The target is a phosphoribosyltransferase domain-containing protein from Chloroflexota.

Target sequence: MRSWAFFNGPLRKALHRLKYSRDLALGEVLARPLYEMLHQLNWPIDLVTSVPMGVARRAERGYNQATLLAFPLSLASGMTFRSQALIKARDTRSQVGLNLTQRRENVSDAFLARSEIVNNKCILVVDDVTTSGATIEACAEALIKAGACQVFGLTLARAAINQV

Starting binder sequence: SVIDIFKKLIPLERKPFIKFMKKNLKKKDYKESKKLIKKAKKDPSDKNYEKLLVQFLKVSAKYSNFRNFFAQQLLDNLGDEGQEAYKELFL

Here is the predicted structure of the unmutated complex.
């Protein structure tokens, strides 16, 4: 178990540069206000997951900002994290320019949950930015269908939506 | 250990790493990273995987999108071991 670390020369230097790079790990910094909110809410959470990104966006960007926020939050809160609890089953069109009703219709049935992960558990779903809450509602629907007891949502920010 | 976890990750995700690096890194960094990936595939010793990990950490310090991609691959793969490697490398 001594790991090792690895305080050998080249690996040790590389780890030091990574931890002190000028690009802050925004997920770790931004998780702090969410942790304080979550602590006050006192929700009975068994498992943390993130809103999954669609296949096309994930291929283009390569990572999901919601995951990189949710995992540091789970560590600060002492909670289990499972990124694979939800998957996006259907691509959705961009929510830009959609009204509230159109956004809810756009995300309906877009998500599936894995019962073997979520059955009989209270789930926290984390997203970085939301507009109407429709995505978190769709995630919650999938989780409940898969046997989750309760579903809670938490977001860093809410963007304005256009009312038409 | 982190090396043992990294030795499990790279064979699973070699092609996605190469594809991401080709798209997102400058030519010099991409060529060096690909060279070390191929070397570790041909000779999967701890020494070669240490060199590759050092390169991945150097690239992660230089390109925040690669750091995020690497972190995501750890969290998506290898269950609790991937989460432990994330903690060791990024926290």
């Amino acid at each position: 178990m001594r790991s090792w670390a690895f305080f050998n020369g080249p690996l040790r230097k590389a780890l030091h540069r990574l931890k002190y790079s000028r690009d802050l790990a925004l997920g770790e910094v931004l998780a702090r206000p969410l942790y304080e909110m979550l602590h006050q809410l006192n929700w009975p959470i068994d498992l943390v997951t993130s809103v999954p990104m669609g296949v096309a966006r994930r291929a283009e960007r390569g990572y999901n900002q919601a995951t990189l926020l949710a995992f540091p939050l789970s560590l600060a809160s002492g909670m289990t994290f499972r990124s694979q609890a939800l998957i996006k089953a259907r691509d959705t069109r961009s929510q830009v320019g959609l009204n509230l009703t159109q956004r809810r219709e756009n995300v309906s049935d877009a998500f599936l949950a894995r019962s073997e992960i979520v059955n009989n558990k209270c789930i926290l779903v984390v997203d970085d930015v939301t507009t109407s809450g429709a995505t978190i509602e769709a995630c919650a629907e999938a989780l409940i269908k898969a046997g989750a007891c309760q579903v809670f949502g938490l977001t860093l920010a809410r963007a304005a939506i256009n009312q038409v | 250990s982190v090396i043992d976890i990294f030795k499990k990750l790279i064979p699973l995700e070699r092609k996605p790493f190469i594809k991401f690096m080709k798209k997102n890194l400058k030519k010099k960094d991409y060529k060096e990273s690909k060279k070390l990936i191929k070397k570790a595939k041909k000779d999967p010793s701890d020494k070669n995987y240490e060199k590759l990990l050092v390169q991945f950490l150097k690239v992660s310090a230089k390109y925040s999108n690669f750091r995020n991609f690497f972190a995501q691959q750890l969290l998506d793969n290898l269950g609790d071991e991937g989460q432990e490697a994330y903690k060791e490398l990024f926290l």

All structures and effects on binding described here are computed by a prediction model, not measured in a laboratory.

## Round 1: L75T

What happens when the binder's L75, in helix 4, becomes threonine? L75T ranks far lower than the starting design, which remains the baseline. The leucine rests against the target's F71, whereas the mutant cannot be placed reliably on the target. Threonine is shorter and partly polar, so it probably covers the aromatic ring poorly.

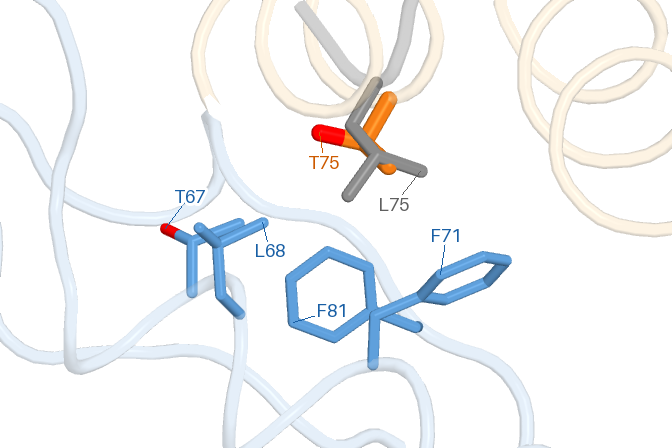
L75T near the target's T67, L68, F71 and F81, with the old side chain in gray, the new one in orange and target residues in blue. These views use one predicted model apiece and draw its polar contacts as dashes; a bond that most other predictions lack is treated as absent in the text.

## Round 2: L91R

How does arginine fare at the binder's C-terminus? With L91R, predicted affinity increases, and the mutant becomes the baseline. The leucine only grazes the target's K19, E28 and L75. The arginine makes firmer contact with the target's L75, and the binder shifts position. Its long side chain may reach this surface more easily, and its positive charge could suit the nearby E28.

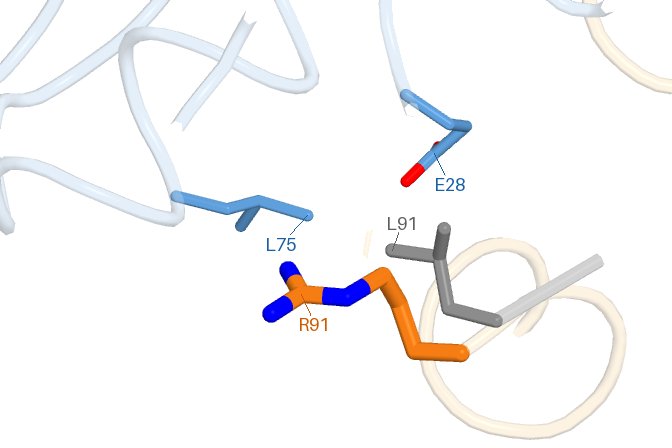
L91R with the target's E28 and L75.

## Round 3: L75Y

What does an aromatic ring do at binder position 75? L75Y comes out far behind in the prediction and is dropped. Leucine's contact with the target's F71 gives way to an uncertain binding mode. Since both a smaller and a larger side chain do badly, the site seems to favor leucine's size and wholly nonpolar character.

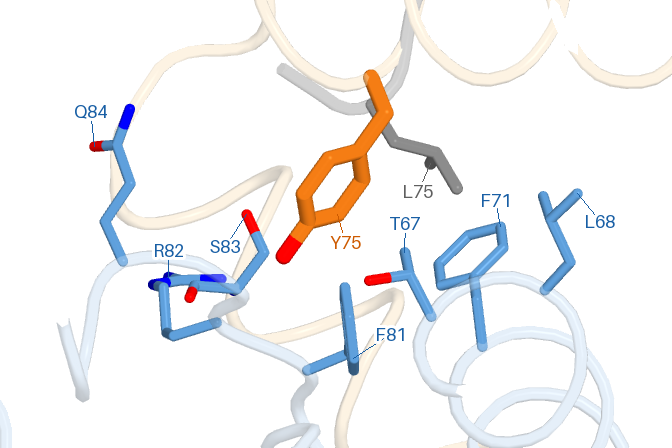
L75Y laid onto the earlier design's pose, near the target's T67, L68, F71 and F81.

## Round 4: K87L

What if K87, in the binder's helix 5, becomes leucine? Predicted affinity decreases sharply with K87L, so the lysine stays. It lies against the target's L75, and without it the model finds no dependable arrangement for the complex. Lysine can offer its hydrocarbon stem to a nonpolar neighbor while its charged tip stays in water, which a shorter, branched leucine may be unable to imitate.

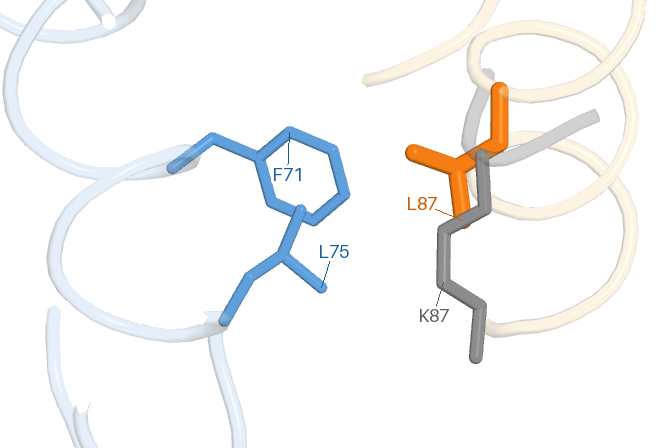
K87L beside the target's F71 and L75.

## Round 5: D76E

Does one extra methylene matter at position 76 in the binder's helix 4? D76E ranks higher and is adopted as the baseline. The aspartate forms a salt bridge with the target's R58, while the glutamate instead touches and hydrogen-bonds to the target's T67.

The binder also moves. Its F69 meets the target's Y63, its Q72 trades the target's R58 and T67 for N64 and L68, and its K23 loses a hydrogen bond to the backbone of the target's E60. The longer acid may let helix 4 settle better against the target's loop around Y63.

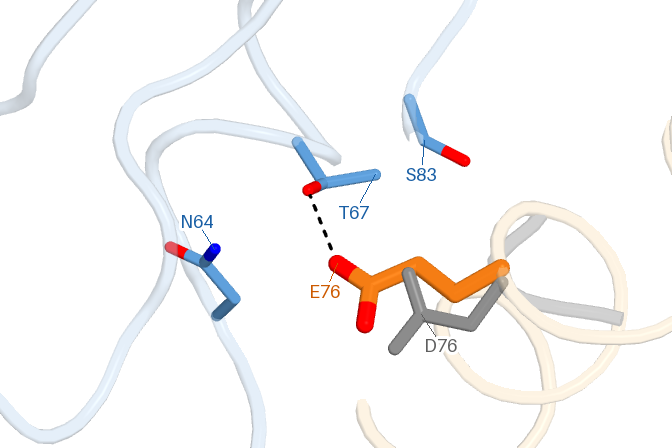
D76E with the target's N64, T67 and S83, the old binder laid onto the new pose.

## Round 6: E13L+N68T

What follows from changing the binder's helices 1 and 4 together? E13L+N68T ranks far lower, leaving the baseline unchanged. E13 has no lasting contact with the target, while N68 sits against the target's Y63 and L68. The double mutant has no trustworthy placement. Beta-branched threonine could disturb that fit or the helix itself, but an effect of E13L cannot be excluded.

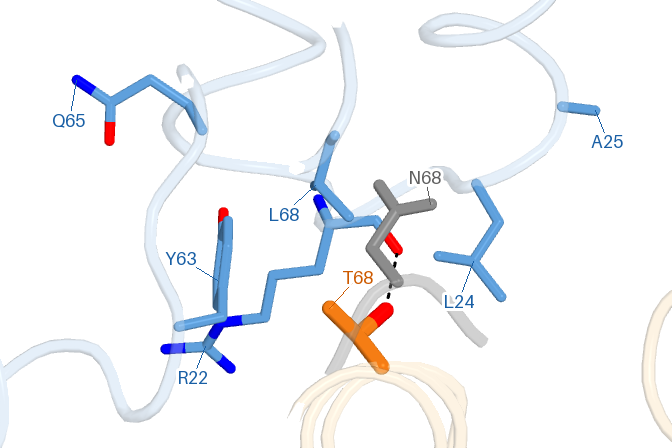
N68T near the target's L24, Y63, Q65 and L68.

## Round 7: L57N

How does a polar residue fare at position 57 in the binder's helix 3? L57N falls far behind in the prediction and is discarded. The leucine nestles against the target's A14 and L15, and with asparagine the model is unsure where the binder sits. An amide is probably a poor partner for this nonpolar patch, which offers little to replace its hydrogen bonds to water.

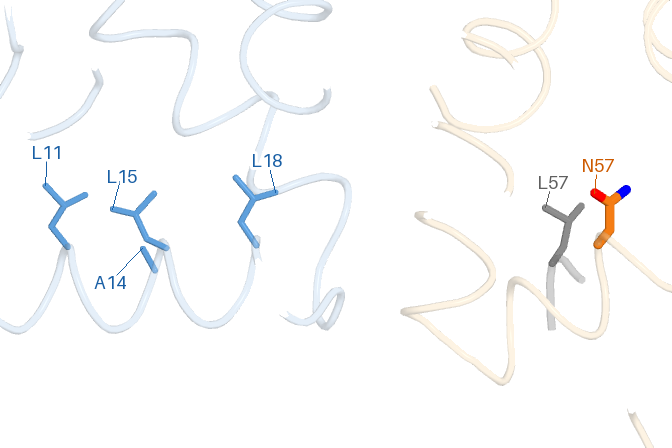
L57N beside the target's L11, A14, L15 and L18.

## Round 8: E13Q+L75D

What if the binder loses an acid at position 13 and gains one at 75? For E13Q+L75D, predicted affinity decreases steeply, and the baseline stands. E13 makes no consistent target contact, but the binder's L75 now touches both T67 and F71 of the target. The mutant docks without any certainty. A charge against F71 is the likelier cause, in line with the other substitutions at 75, though the two mutations are not separated.

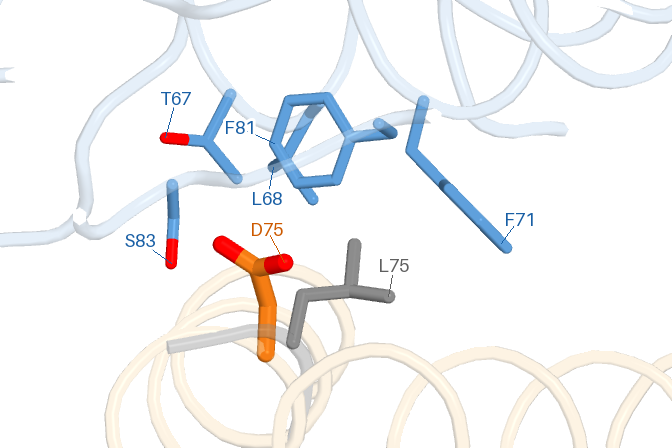
L75D laid onto the earlier design's pose, near the target's T67, L68 and F71.

## Round 9: L89I+R91K

What do two conservative mutations near the binder's C-terminus do? L89I+R91K ranks far lower and is not kept. L89 only brushes the target's L15 and L18, while R91 in this baseline touches the target's L75 and forms a salt bridge with its E28. No reliable complex emerges for the mutant. Lysine keeps the charge but lacks arginine's broad hydrogen-bonding head, and isoleucine may unsettle helix 5, so either could be responsible.

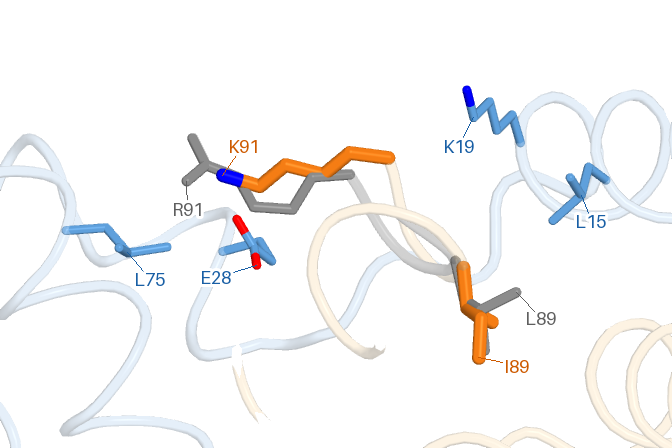
R91K and L89I laid onto the earlier design's pose, with the target's L15, K19, E28 and L75.

## Round 10: D80T

What happens when D80, in the binder's helix 5, becomes neutral? D80T comes out far behind in the prediction, so the aspartate is retained. Its salt bridge with the target's R82 disappears, and the threonine finds no steady partner.

The binder shifts, and its Q72 leaves the target's L68. Its N68 and Y86 reach the target's L24, and its E76 gains a backbone hydrogen bond with the target's Q84. These gains apparently cannot make up for the missing charge pair.

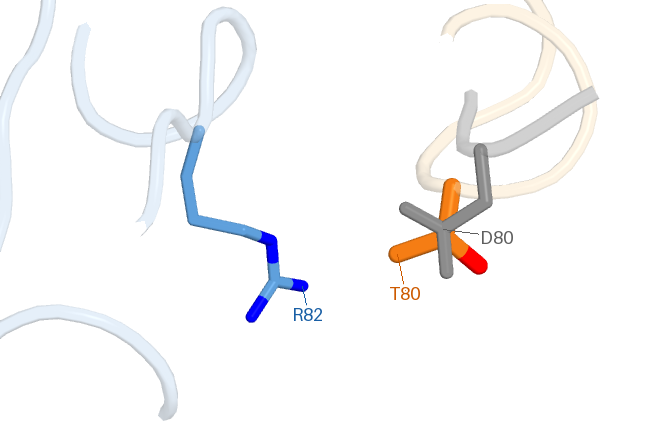
D80T with the target's R82.

## Round 11: S45D+Q72T

How does the binder respond to a loop mutation paired with one in helix 4? S45D+Q72T ranks far higher and takes over as the baseline. Position 45 has no stable target contact before or after. At 72, threonine keeps glutamine's contacts with the target's Y63 and N64, gives up the target's L68, and adds a hydrogen bond to the N64 backbone. The binder's K87 also reaches the target's F71.

A short polar side chain may let helix 4 sit snugly against the target's loop. That makes Q72T the more plausible contributor, although an indirect effect of S45D remains possible.

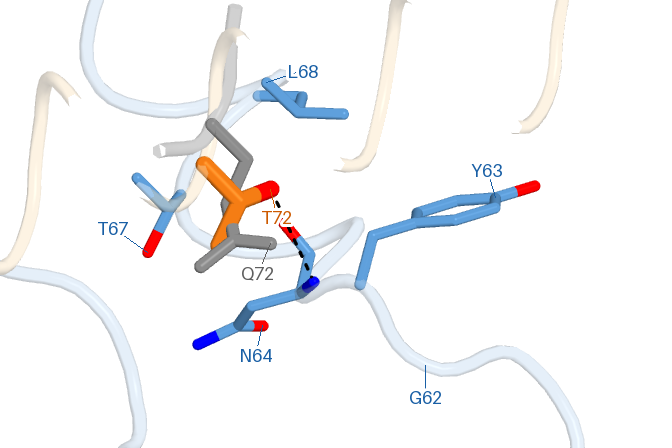
Q72T with the target's G62, Y63, N64, T67 and L68.

## Round 12: N68L

What does leucine do at binder position 68? Predicted affinity decreases greatly with N68L, and the asparagine stays. The leucine keeps the contacts with the target's Y63 and L68 and adds its K19 and L24, but the binder moves.

New contacts appear, including a salt bridge from the binder's E76 to the target's R58. However, the binder's K23, T72 and Y86 lose their hydrogen bonds to the target's A59 backbone, N64 backbone and E28, respectively. The extra nonpolar contact seems to come at the cost of a better overall fit.

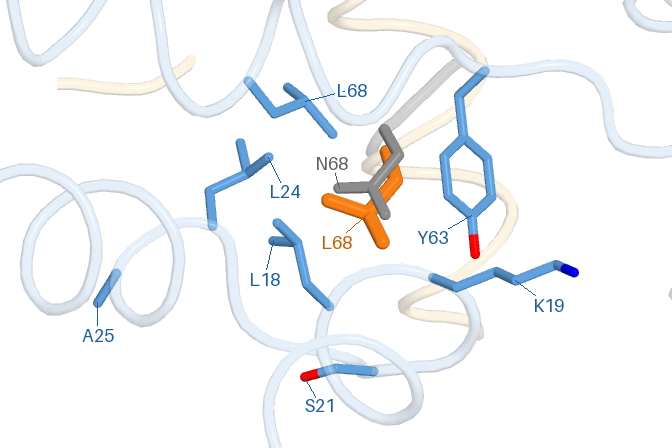
N68L among the target's K19, L24, Y63 and L68.

## Round 13: N65W

What if the binder's N65, in helix 4, becomes tryptophan? N65W ranks far lower and is set aside. The asparagine only skims the target's Y63. The tryptophan lies against the target's L24 and A25, with the binder in a different orientation. The bulky ring may be incompatible with the baseline's arrangement.

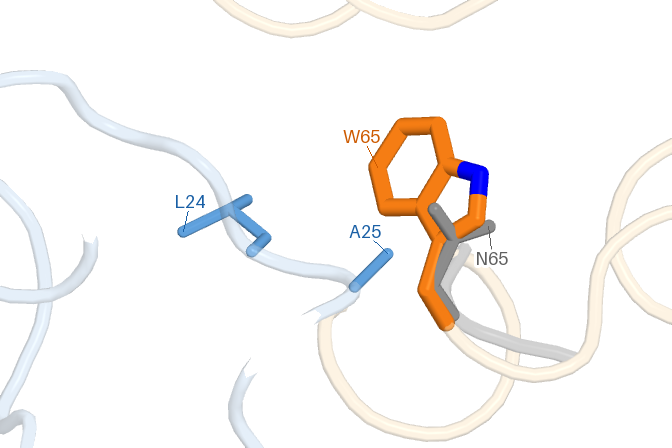
N65W with the target's L24 and A25, the old binder laid onto the new pose.

## Round 14: E76D+R91L

What happens when binder positions 76 and 91 return to their starting residues? E76D+R91L comes out behind in the prediction, so E76 and R91 remain. The aspartate preserves the bonds to the target's T67 and Q84 but loses glutamate's hydrogen bond to the target's N64. The leucine cannot replace R91's salt bridge with the target's E28, although the binder's R67 picks one up.

The binder's T72 also slips from the target's N64 to T67, and its K23 lets go of the target's A59. The decline agrees with the earlier gains from D76E and L91R individually, but cannot be divided between the two reversions.

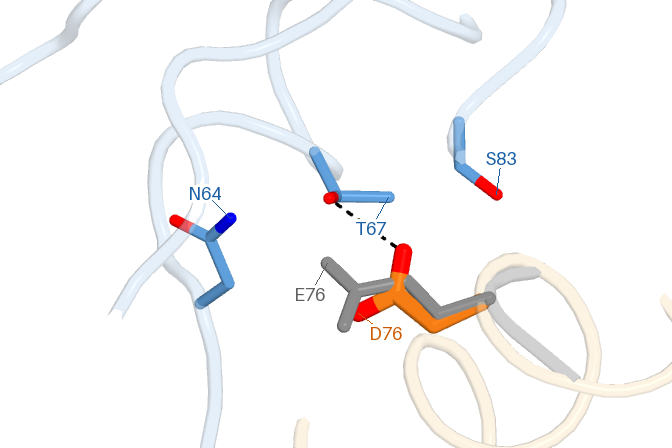
E76D with the target's N64, T67 and S83, the old binder laid onto the new pose.

## Round 15: Y86T

How does threonine compare with Y86 in the binder's helix 5? With Y86T, predicted affinity decreases by a wide margin, and the baseline is kept. The tyrosine lies against the target's F71 and hydrogen-bonds to its E28, whereas the mutant has no well-defined position on the target. Threonine also carries a hydroxyl, but is probably too short to span these partners.

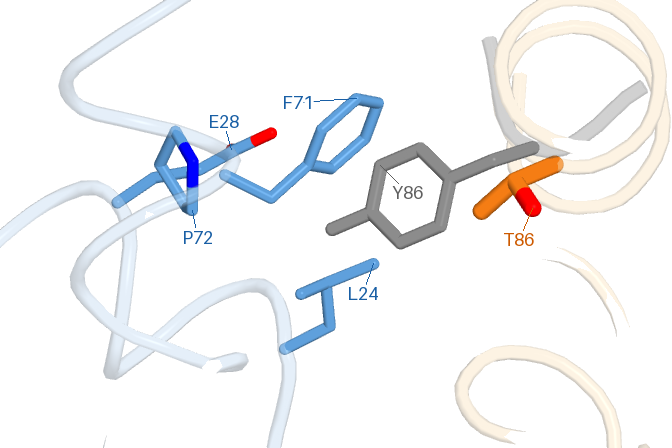
Y86T near the target's L24, E28, F71 and P72.

## Round 16: T72Q+E76D

What if binder positions 72 and 76 revert together? T72Q+E76D ranks far lower and is not carried forward. The glutamine still touches the target's Y63 and bonds to its N64 backbone, but extends toward R58 and T67. The aspartate exchanges glutamate's bonds with the target's N64, T67 and Q84 for a salt bridge to R58.

As the binder shifts, its F20, K23 and L75 lose the target's G62, A59 and T67, respectively. D45 is still present, so it cannot sustain the ranking alone, which suggests that T72 and E76 matter at least as a pair.

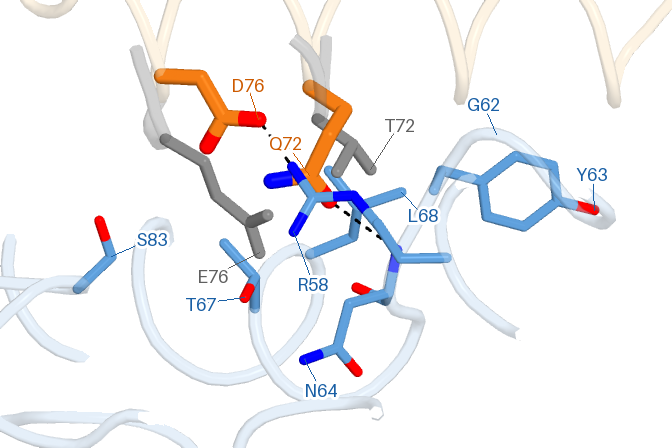
T72Q+E76D with the target's R58, Y63, N64 and T67.

## The resulting design

The best design overall comes from round 11 and carries S45D+Q72T+D76E+L91R. It ranks far higher than the start, and its interface is predicted with confidence.

Final binder sequence: SVIDIFKKLIPLERKPFIKFMKKNLKKKDYKESKKLIKKAKKDPDDKNYEKLLVQFLKVSAKYSNFRNFFATQLLENLGDEGQEAYKELFR

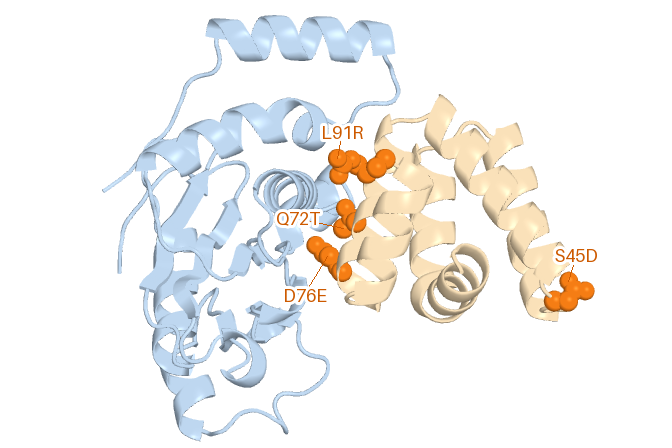
The whole final complex, with the target in pale blue, the binder in pale orange and the side chains that differ from the start as orange spheres.

## What this target wants

The predictions favor a binder whose helices 4 and 5 surround the target's F71. That calls for leucine at binder position 75, tyrosine at 86 to reach the target's E28 as well, and a long lysine at 87 that also covers the target's L75. Along the target's stretch from G62 to L68, they favor asparagine at binder position 68 and glutamate at 76, probably with threonine at 72. Charge pairs flank this core, with the binder's D80 facing the target's R82 and its R91 facing the target's E28.

The predictions argue against smaller, polar or aromatic replacements at binder position 75, a shorter residue at 86, leucine at 68 or 87, a bulky ring at 65 and loss of the acid at 80. They also favor keeping position 57 nonpolar, even though it makes no steady target contact in the final model. Added nonpolar contact is best avoided when it displaces the binder and breaks its existing hydrogen bonds.